Interviewer: A tryptophan, its broad ring projecting from a helix, marks this site on a helix-turn-helix transcriptional regulator from Microbacteriaceae. The target sequence is: MSATEATAGTNTIRRSEDLPDWATRDEVAQYTGVAPQTLARWVTEKRGPRVTRFGGRAVRYARTDVLEWIDAQRKASA

The binder is a nanobody, numbered sequentially along its chain, and it starts as: DVQLQASGGGSVQAGGSLRLSCVASQNISRFVVLGWYRQVPGSQRERVALIIGFLTEYAGSVEGRFTISRDNAKNSIYLQMNNLKPEDSAVYYCRAGSDDDYWGQGTQVTVSS

In silico complex, binder last:
């Protein structure tokens, strides 16, 4: 019996430094705690972090856009 | 449409503790910001504690005494308030947000010296 540590790559994104410059929806979901399905729905509703489309179908989120959106959410409308 | 219901306020002597609860009518995992704010009459509502993703932030006046937490299974947000001081007396409001903000109706906390 051997206890081999399963190394499936890092799927936990907790700090802004862990978010790639061009994040997938799943990576944004890991960072924000928001389900990927919700992030996708928000694109249709024209809300949530800004998306960028590559080649017409590849969707990515710039790290700076994600962080900017989060900072805006931090500021409460009183 | 999201409804938030705050509870757990009351009267307590200085040095005491209270635990506030806020139950959401929808799954709280849909929000990027969860928080507690407080307001005394004649003042602006002030931020007390936030959860943003997996990070927590506190007002300096409550750091070390208050703890914000969440329980996704119960759709609930909590504020554990320890070592309460008279200046903590306020109406406390929970917040859930992701572009739009939703607010609870508030729960009164009164701390007597």
């Amino acid at each position: 019996m051997s206890a081999t540590e399963a190394t499936a790559g890092t799927n936990t994104i907790r700090r802004s430094e862990d978010l790639p410059d061009w994040a997938t929806r799943d990576e944004v979901a890991q960072y924000t705690g928001v389900a990927p399905q919700t992030l996708a729905r928000w694109v249709t509703e024209k809300r949530g972090p800004r998306v960028t489309r590559f080649g017409g179908r590849a969707v990515r989120y710039a790290r700076t856009d994600v962080l900017e959106w989060i900072d805006a959410q931090r500021k409460a409308s009183a | 449409d999201v409804q938030l219901q705050a509870s757990g306020g009351g009267s307590v002597q200085a040095g005491g503790s209270l635990r506030l609860s806020c139950v959401a009518s929808q799954n709280i995992s849909r929000f990027v910001v969860l928080g507690w704010y407080r307001q005394v009459p004649g003042s602006q509502r002030e931020r007390v504690a936030l959860i943003i993703g997996f990070l927590t932030e506190y007002a300096g006046s409550v750091e070390g005494r208050f703890t914000i937490s969440r329980d996704n299974a119960k759709n609930s947000i909590y504020l554990q308030m320890n070592n309460l001081k008279p200046e903590d007396s306020a109406v406390y409001y929970c917040r859930a947000g992701s572009d739009d903000d939703y607010w609870g109706q508030g729960t009164q906390v009164t701390v007597s010296s």

How do the two meet?

Designer: All structures and changes in binding here are computed, and none is verified by measurement. That tryptophan, the target's Trp69, meets the binder's CDR1 and CDR3 loops. CDR2 lies against target Arg14 and Arg74, and the framework against Ala76. Each step alters the baseline, meaning the best design so far.

Interviewer: Take V32N, in CDR1. The valine rests against target Thr32, Trp69 and Gln73. What happens?

Designer: Predicted binding is weaker, so valine stays. The variant has no reliable pose, but a polar amide is probably a poor replacement for a hydrocarbon beside the tryptophan ring.

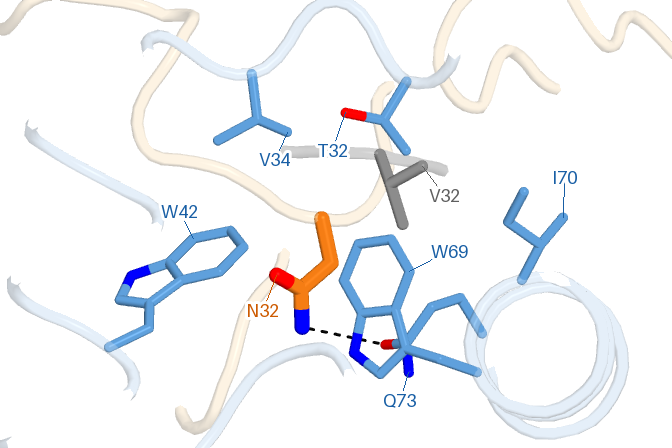
V32N, with the old side chain gray, the new one orange, and target residues including Thr32, Trp69 and Gln73 blue. Throughout, dashed lines are the polar contacts of just the one model drawn; the text follows the consensus of the predictions, so the two can differ.

Interviewer: G53T adds a side chain in CDR2, where glycine only grazes target Tyr31 and Thr32.

Designer: It underperforms in silico and is dropped. With no dependable structure, I can only suggest that branching so near the backbone crowds the loop.

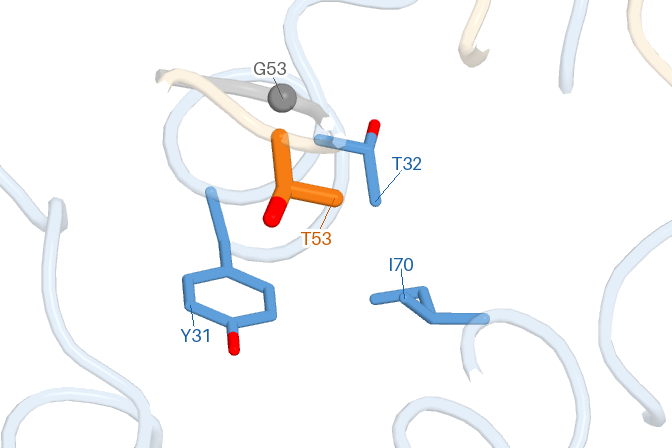
G53T beside target Tyr31, Thr32 and Ile70.

Interviewer: And S98G, in CDR3? The serine leans on target Trp42, and its backbone hydrogen-bonds to target Arg47.

Designer: Computed binding is essentially unchanged, and serine remains. The new pose is uncertain, though glycine could offer the same backbone bond, which may explain the tolerance.

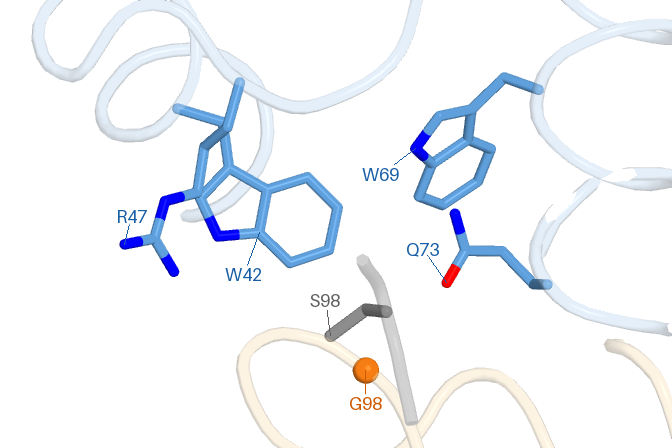
S98G with target Trp42, Arg47, Trp69 and Gln73.

Interviewer: F54D replaces a CDR2 ring that lies against target Arg14 and Gly33.

Designer: The substitution is computed to be unfavorable and is discarded. An acid near arginine sounds attractive, but no trustworthy pose emerges. Aspartate may be too short to cover the same surface, and its charge is costly to remove from water.

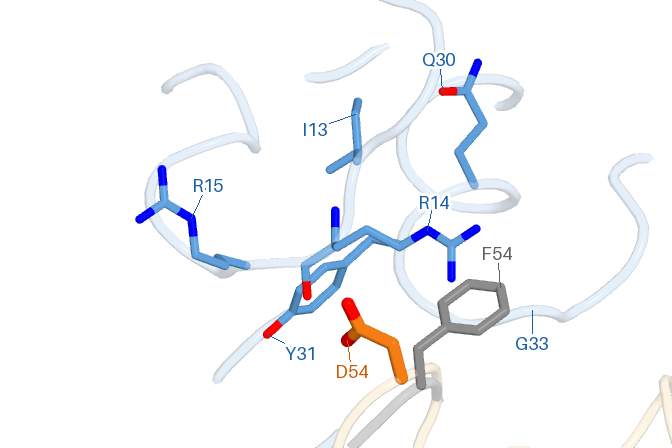
F54D laid onto the earlier design's pose, near target Arg14, Tyr31 and Gly33.

Interviewer: What does G53N do to that glycine's light touch on target Tyr31 and Thr32?

Designer: It is level with the baseline by the score, so glycine stays. Asparagine settles against Tyr31 and hydrogen-bonds to both its backbone and its side chain. Those bonds may merely repay the cost of shedding water and losing glycine's freedom.

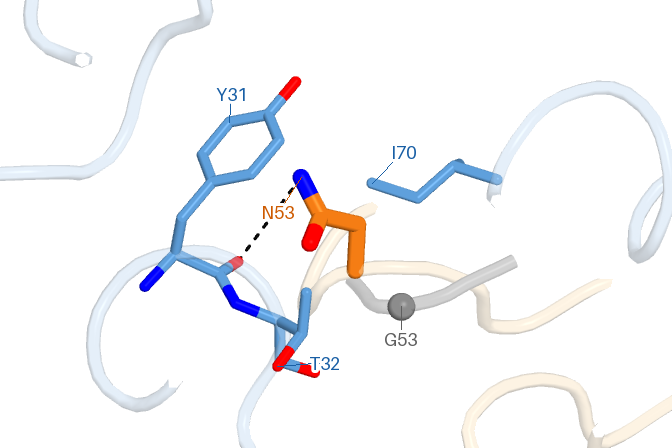
G53N among target Tyr31, Thr32 and Ile70.

Interviewer: S29T adds a methyl group to a CDR1 serine that just brushes target Gly33.

Designer: Computed binding goes up, and S29T enters the baseline. Thr29 forms a backbone-to-backbone hydrogen bond with target Ala35, while binder Val32 gains contact with target Val34. Because the bond uses the main chain, threonine probably helps by positioning the loop.

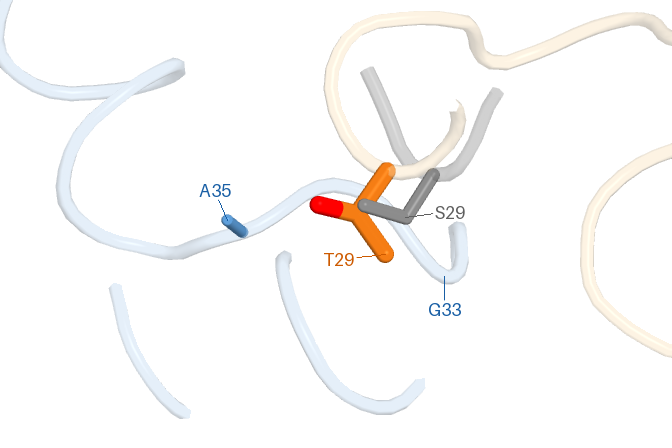
S29T next to target Gly33 and Ala35.

Interviewer: D101K reverses a CDR3 charge. The aspartate hydrogen-bonds to the backbone and side chain of target Ser77.

Designer: It is computed to be about neutral and isn't kept. Lysine only skims target Ala76, and binder Val32, Val33 and Arg95 lose contacts. However, binder Tyr37 and Leu50 pick up Ser77, and Phe54 reaches target Gln30, so gains and losses plausibly cancel.

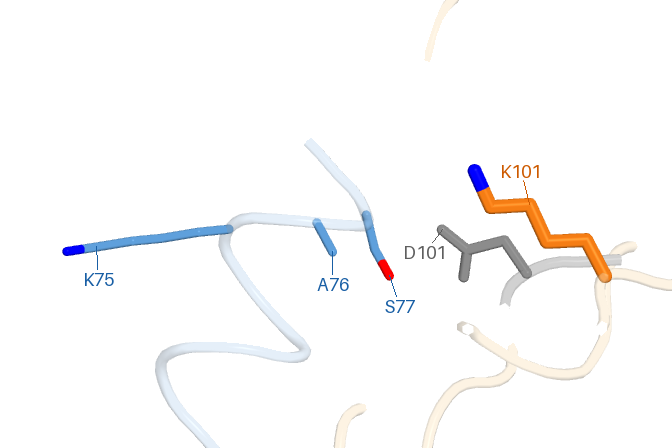
D101K alongside target Lys75, Ala76 and Ser77.

Interviewer: How about G53P? The glycine now lightly touches target Tyr31, Thr32 and Gly33.

Designer: Proline is inferior by the score, and the baseline holds. It nestles against target Tyr31, Thr32 and Ile70, and some contacts appear elsewhere. But the binder loses Thr29's bond to Ala35, Val32's contact with Val34 and Glu57's packing against Arg74. A rigid ring here seems to buy local contact by displacing other parts of the interface.

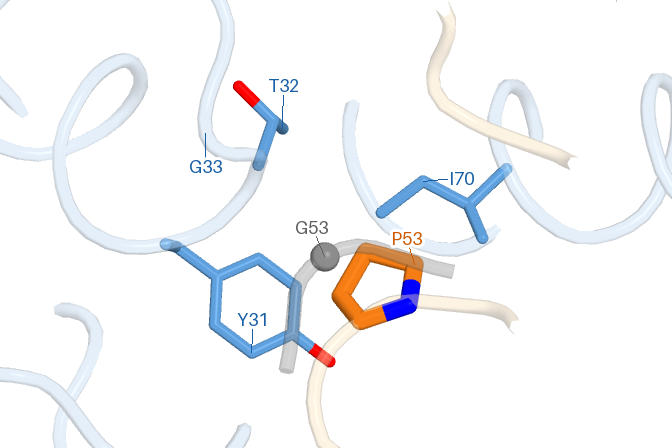
G53P with target Tyr31, Thr32, Gly33 and Ile70.

Interviewer: E57D shortens a CDR2 glutamate that lies along target Arg74 and forms a salt bridge with it.

Designer: Predicted binding is far weaker, so glutamate is retained. No pose is reliable enough to inspect. Since the charge is preserved, the likely problem is reach: aspartate is one methylene shorter.

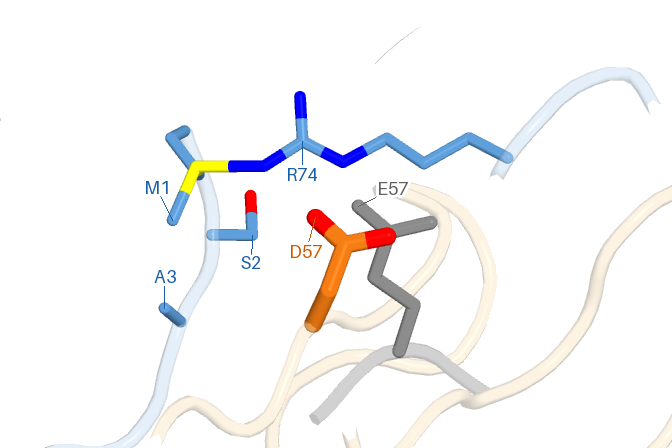
E57D near target Arg74, Met1, Ser2 and Ala3.

Interviewer: F54Q puts an amide in place of the ring, which in this baseline rests on target Arg14.

Designer: It outperforms the baseline in silico and is carried forward. Gln54 keeps the Arg14 contact, lies against target Tyr31 and hydrogen-bonds to the backbone of target Gln30. Its own backbone also pairs with that of Tyr31. Longer than aspartate and uncharged, glutamine apparently combines surface coverage with bonds to exposed main chain.

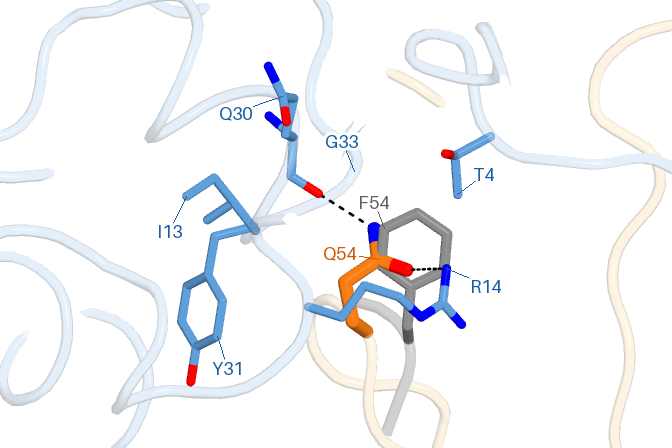
F54Q amid target Arg14, Gln30, Tyr31 and Gly33.

Interviewer: V33Y enlarges a CDR1 residue that sits against target Gln73. How does it fare?

Designer: It is computed to be favorable and joins the baseline. Tyrosine spans target Gln73 and Ser77. The binder's framework residues Tyr37 and Arg47 gain bonds to the backbones of Ser77 and Arg74, respectively, and Thr29 closes against target Ala35. These gains presumably outweigh binder Val32 leaving target Thr32 and binder Arg95 losing its bonds to the Gln73 and Arg74 backbones.

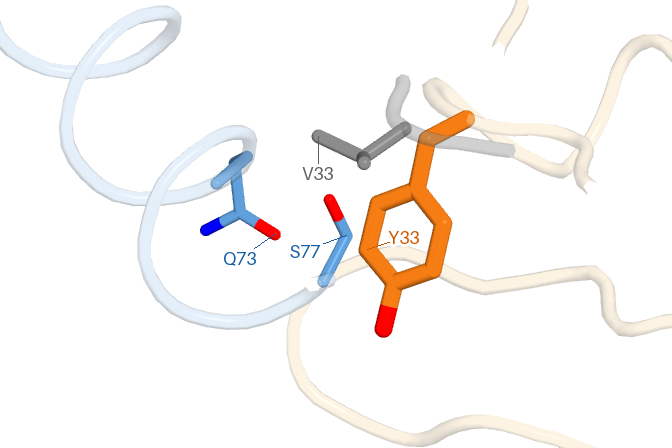
V33Y beside target Gln73 and Ser77.

Interviewer: And E57T? That glutamate still has its packing and salt bridge with target Arg74.

Designer: Computed binding goes down sharply, and the substitution is rejected. The structure is uncertain, but threonine has neither the charge nor the length. Taken with aspartate, this suggests the position needs an acid with enough reach.

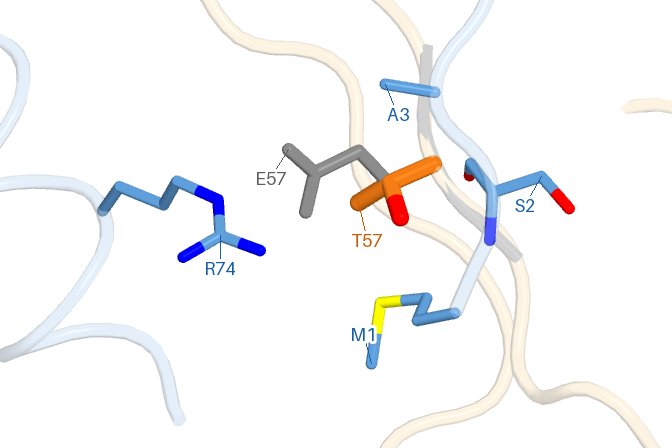
E57T superimposed on the earlier design's pose, near target Arg74 and Met1.

Interviewer: L55M changes a CDR2 leucine that has no persistent contact with the target.

Designer: Methionine is superior by the score and becomes part of the baseline. It makes only glancing contact with target Tyr31 and Ile70, so the contacts don't explain the gain.

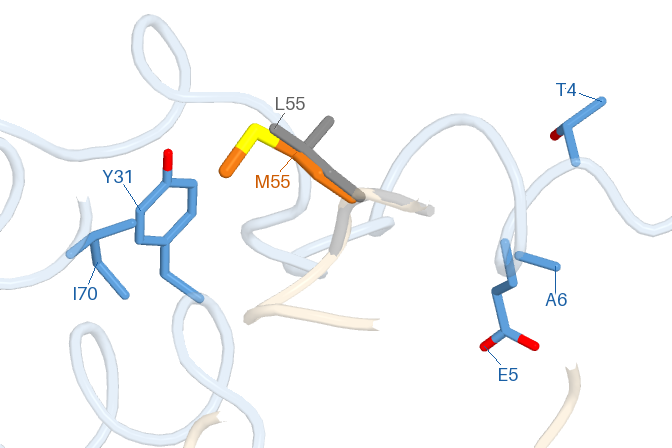
L55M with target Tyr31, Ile70 and Thr4 through Ala6.

Interviewer: R30Q removes a positive charge in CDR1 that sits close to another, the target's Arg41.

Designer: Predicted binding is about the same, and arginine stays. The glutamine scarcely reaches target Thr38 and Trp42. Perhaps water already screens the repulsion, leaving little to recover.

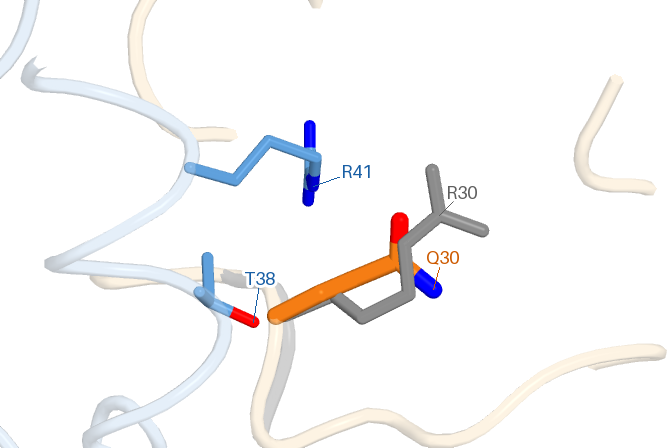
R30Q near target Thr38 and Arg41.

Interviewer: T29I swaps threonine's hydroxyl for hydrocarbon. Binder Thr29 touches target Ala35 and shares a backbone bond with it.

Designer: It underperforms badly in silico, so threonine stays. Isoleucine loses Ala35 and merely brushes target Gly33. Packing also disappears between binder Val32 and target Val34, Tyr33 and Gln73, and Glu57 and Arg74. The bulkier group probably pushes the loop out of place.

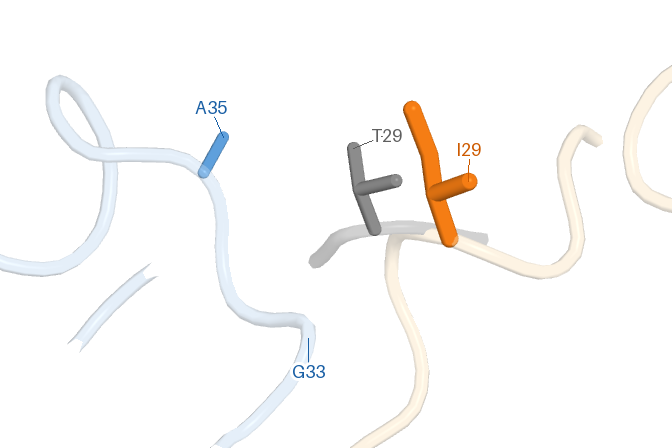
T29I beside target Gly33 and Ala35.

Interviewer: What of S98D? The serine currently contacts target Trp42 and hydrogen-bonds to target Arg47.

Designer: It is computed to be strongly unfavorable and is set aside. Aspartate keeps Trp42 but loses the arginine bond, while binder Asp99 loses its bond to Gln73 and Val32 its contact with Val34. Glycine was tolerated here, so the likelier trouble is added charge next to the binder's Asp99, Asp100 and Asp101.

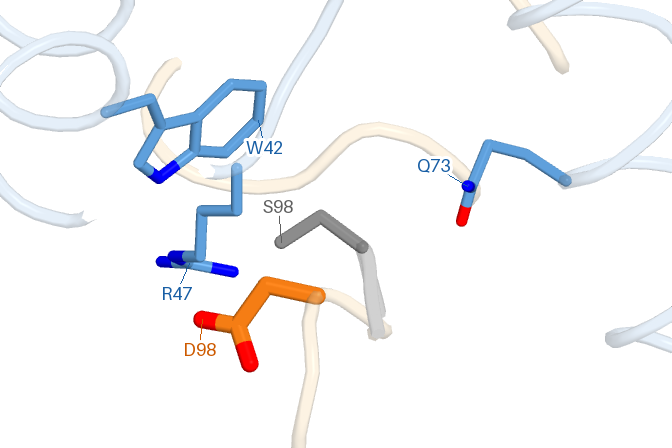
S98D with target Trp42, Arg47 and Gln73.

Interviewer: T29Y places an aromatic ring where threonine holds target Ala35 through packing and a backbone bond.

Designer: Predicted binding is much weaker, and the baseline stands. Tyrosine gives up Ala35 and hardly meets target Gly33. Binder Leu50 and Gly53 gain contacts, but Val32, Tyr33 and Ser98 lose their packing against target Val34, Gln73 and Trp42. As with isoleucine, size seems to prevent the backbones from pairing.

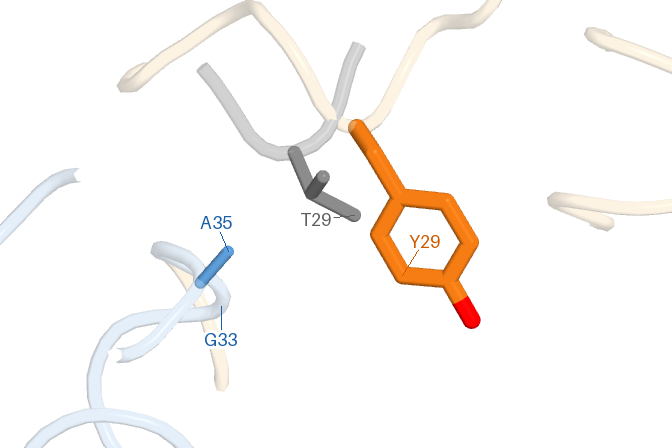
T29Y next to target Gly33 and Ala35.

Interviewer: Which design comes out best overall?

Designer: S29T/V33Y/F54Q/L55M, whose predicted binding is far stronger than the starting design's and whose interface is modelled with confidence. Its sequence is: DVQLQASGGGSVQAGGSLRLSCVASQNITRFVYLGWYRQVPGSQRERVALIIGQMTEYAGSVEGRFTISRDNAKNSIYLQMNNLKPEDSAVYYCRAGSDDDYWGQGTQVTVSS

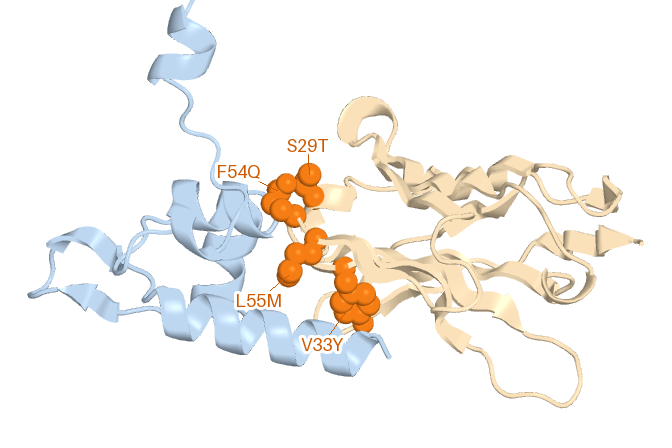
The whole final complex, with the target pale blue, the binder pale orange and the S29T/V33Y/F54Q/L55M side chains as orange spheres.

Interviewer: So what does this target want from a binder?

Designer: In CDR1, the predictions favor a compact threonine at 29 for backbone pairing with target Ala35, a nonpolar valine at 32 against Trp69, and tyrosine at 33 across Gln73 and Ser77. In CDR2, they favor glutamine at 54 for the target's Arg14 and nearby backbone, methionine at 55 for unclear reasons, and a full-length glutamate at 57 for Arg74. In CDR3, Asp99 and Asp100 form modelled salt bridges with target Arg47, though no substitution tests them.

The predictions argue against bulk at binder position 29, asparagine at 32, threonine or proline at 53, aspartate at 54 or 98, and shorter side chains at 57. They favor adding contacts in ways that preserve the backbone pairing with target Ala35 and the grip on Arg74.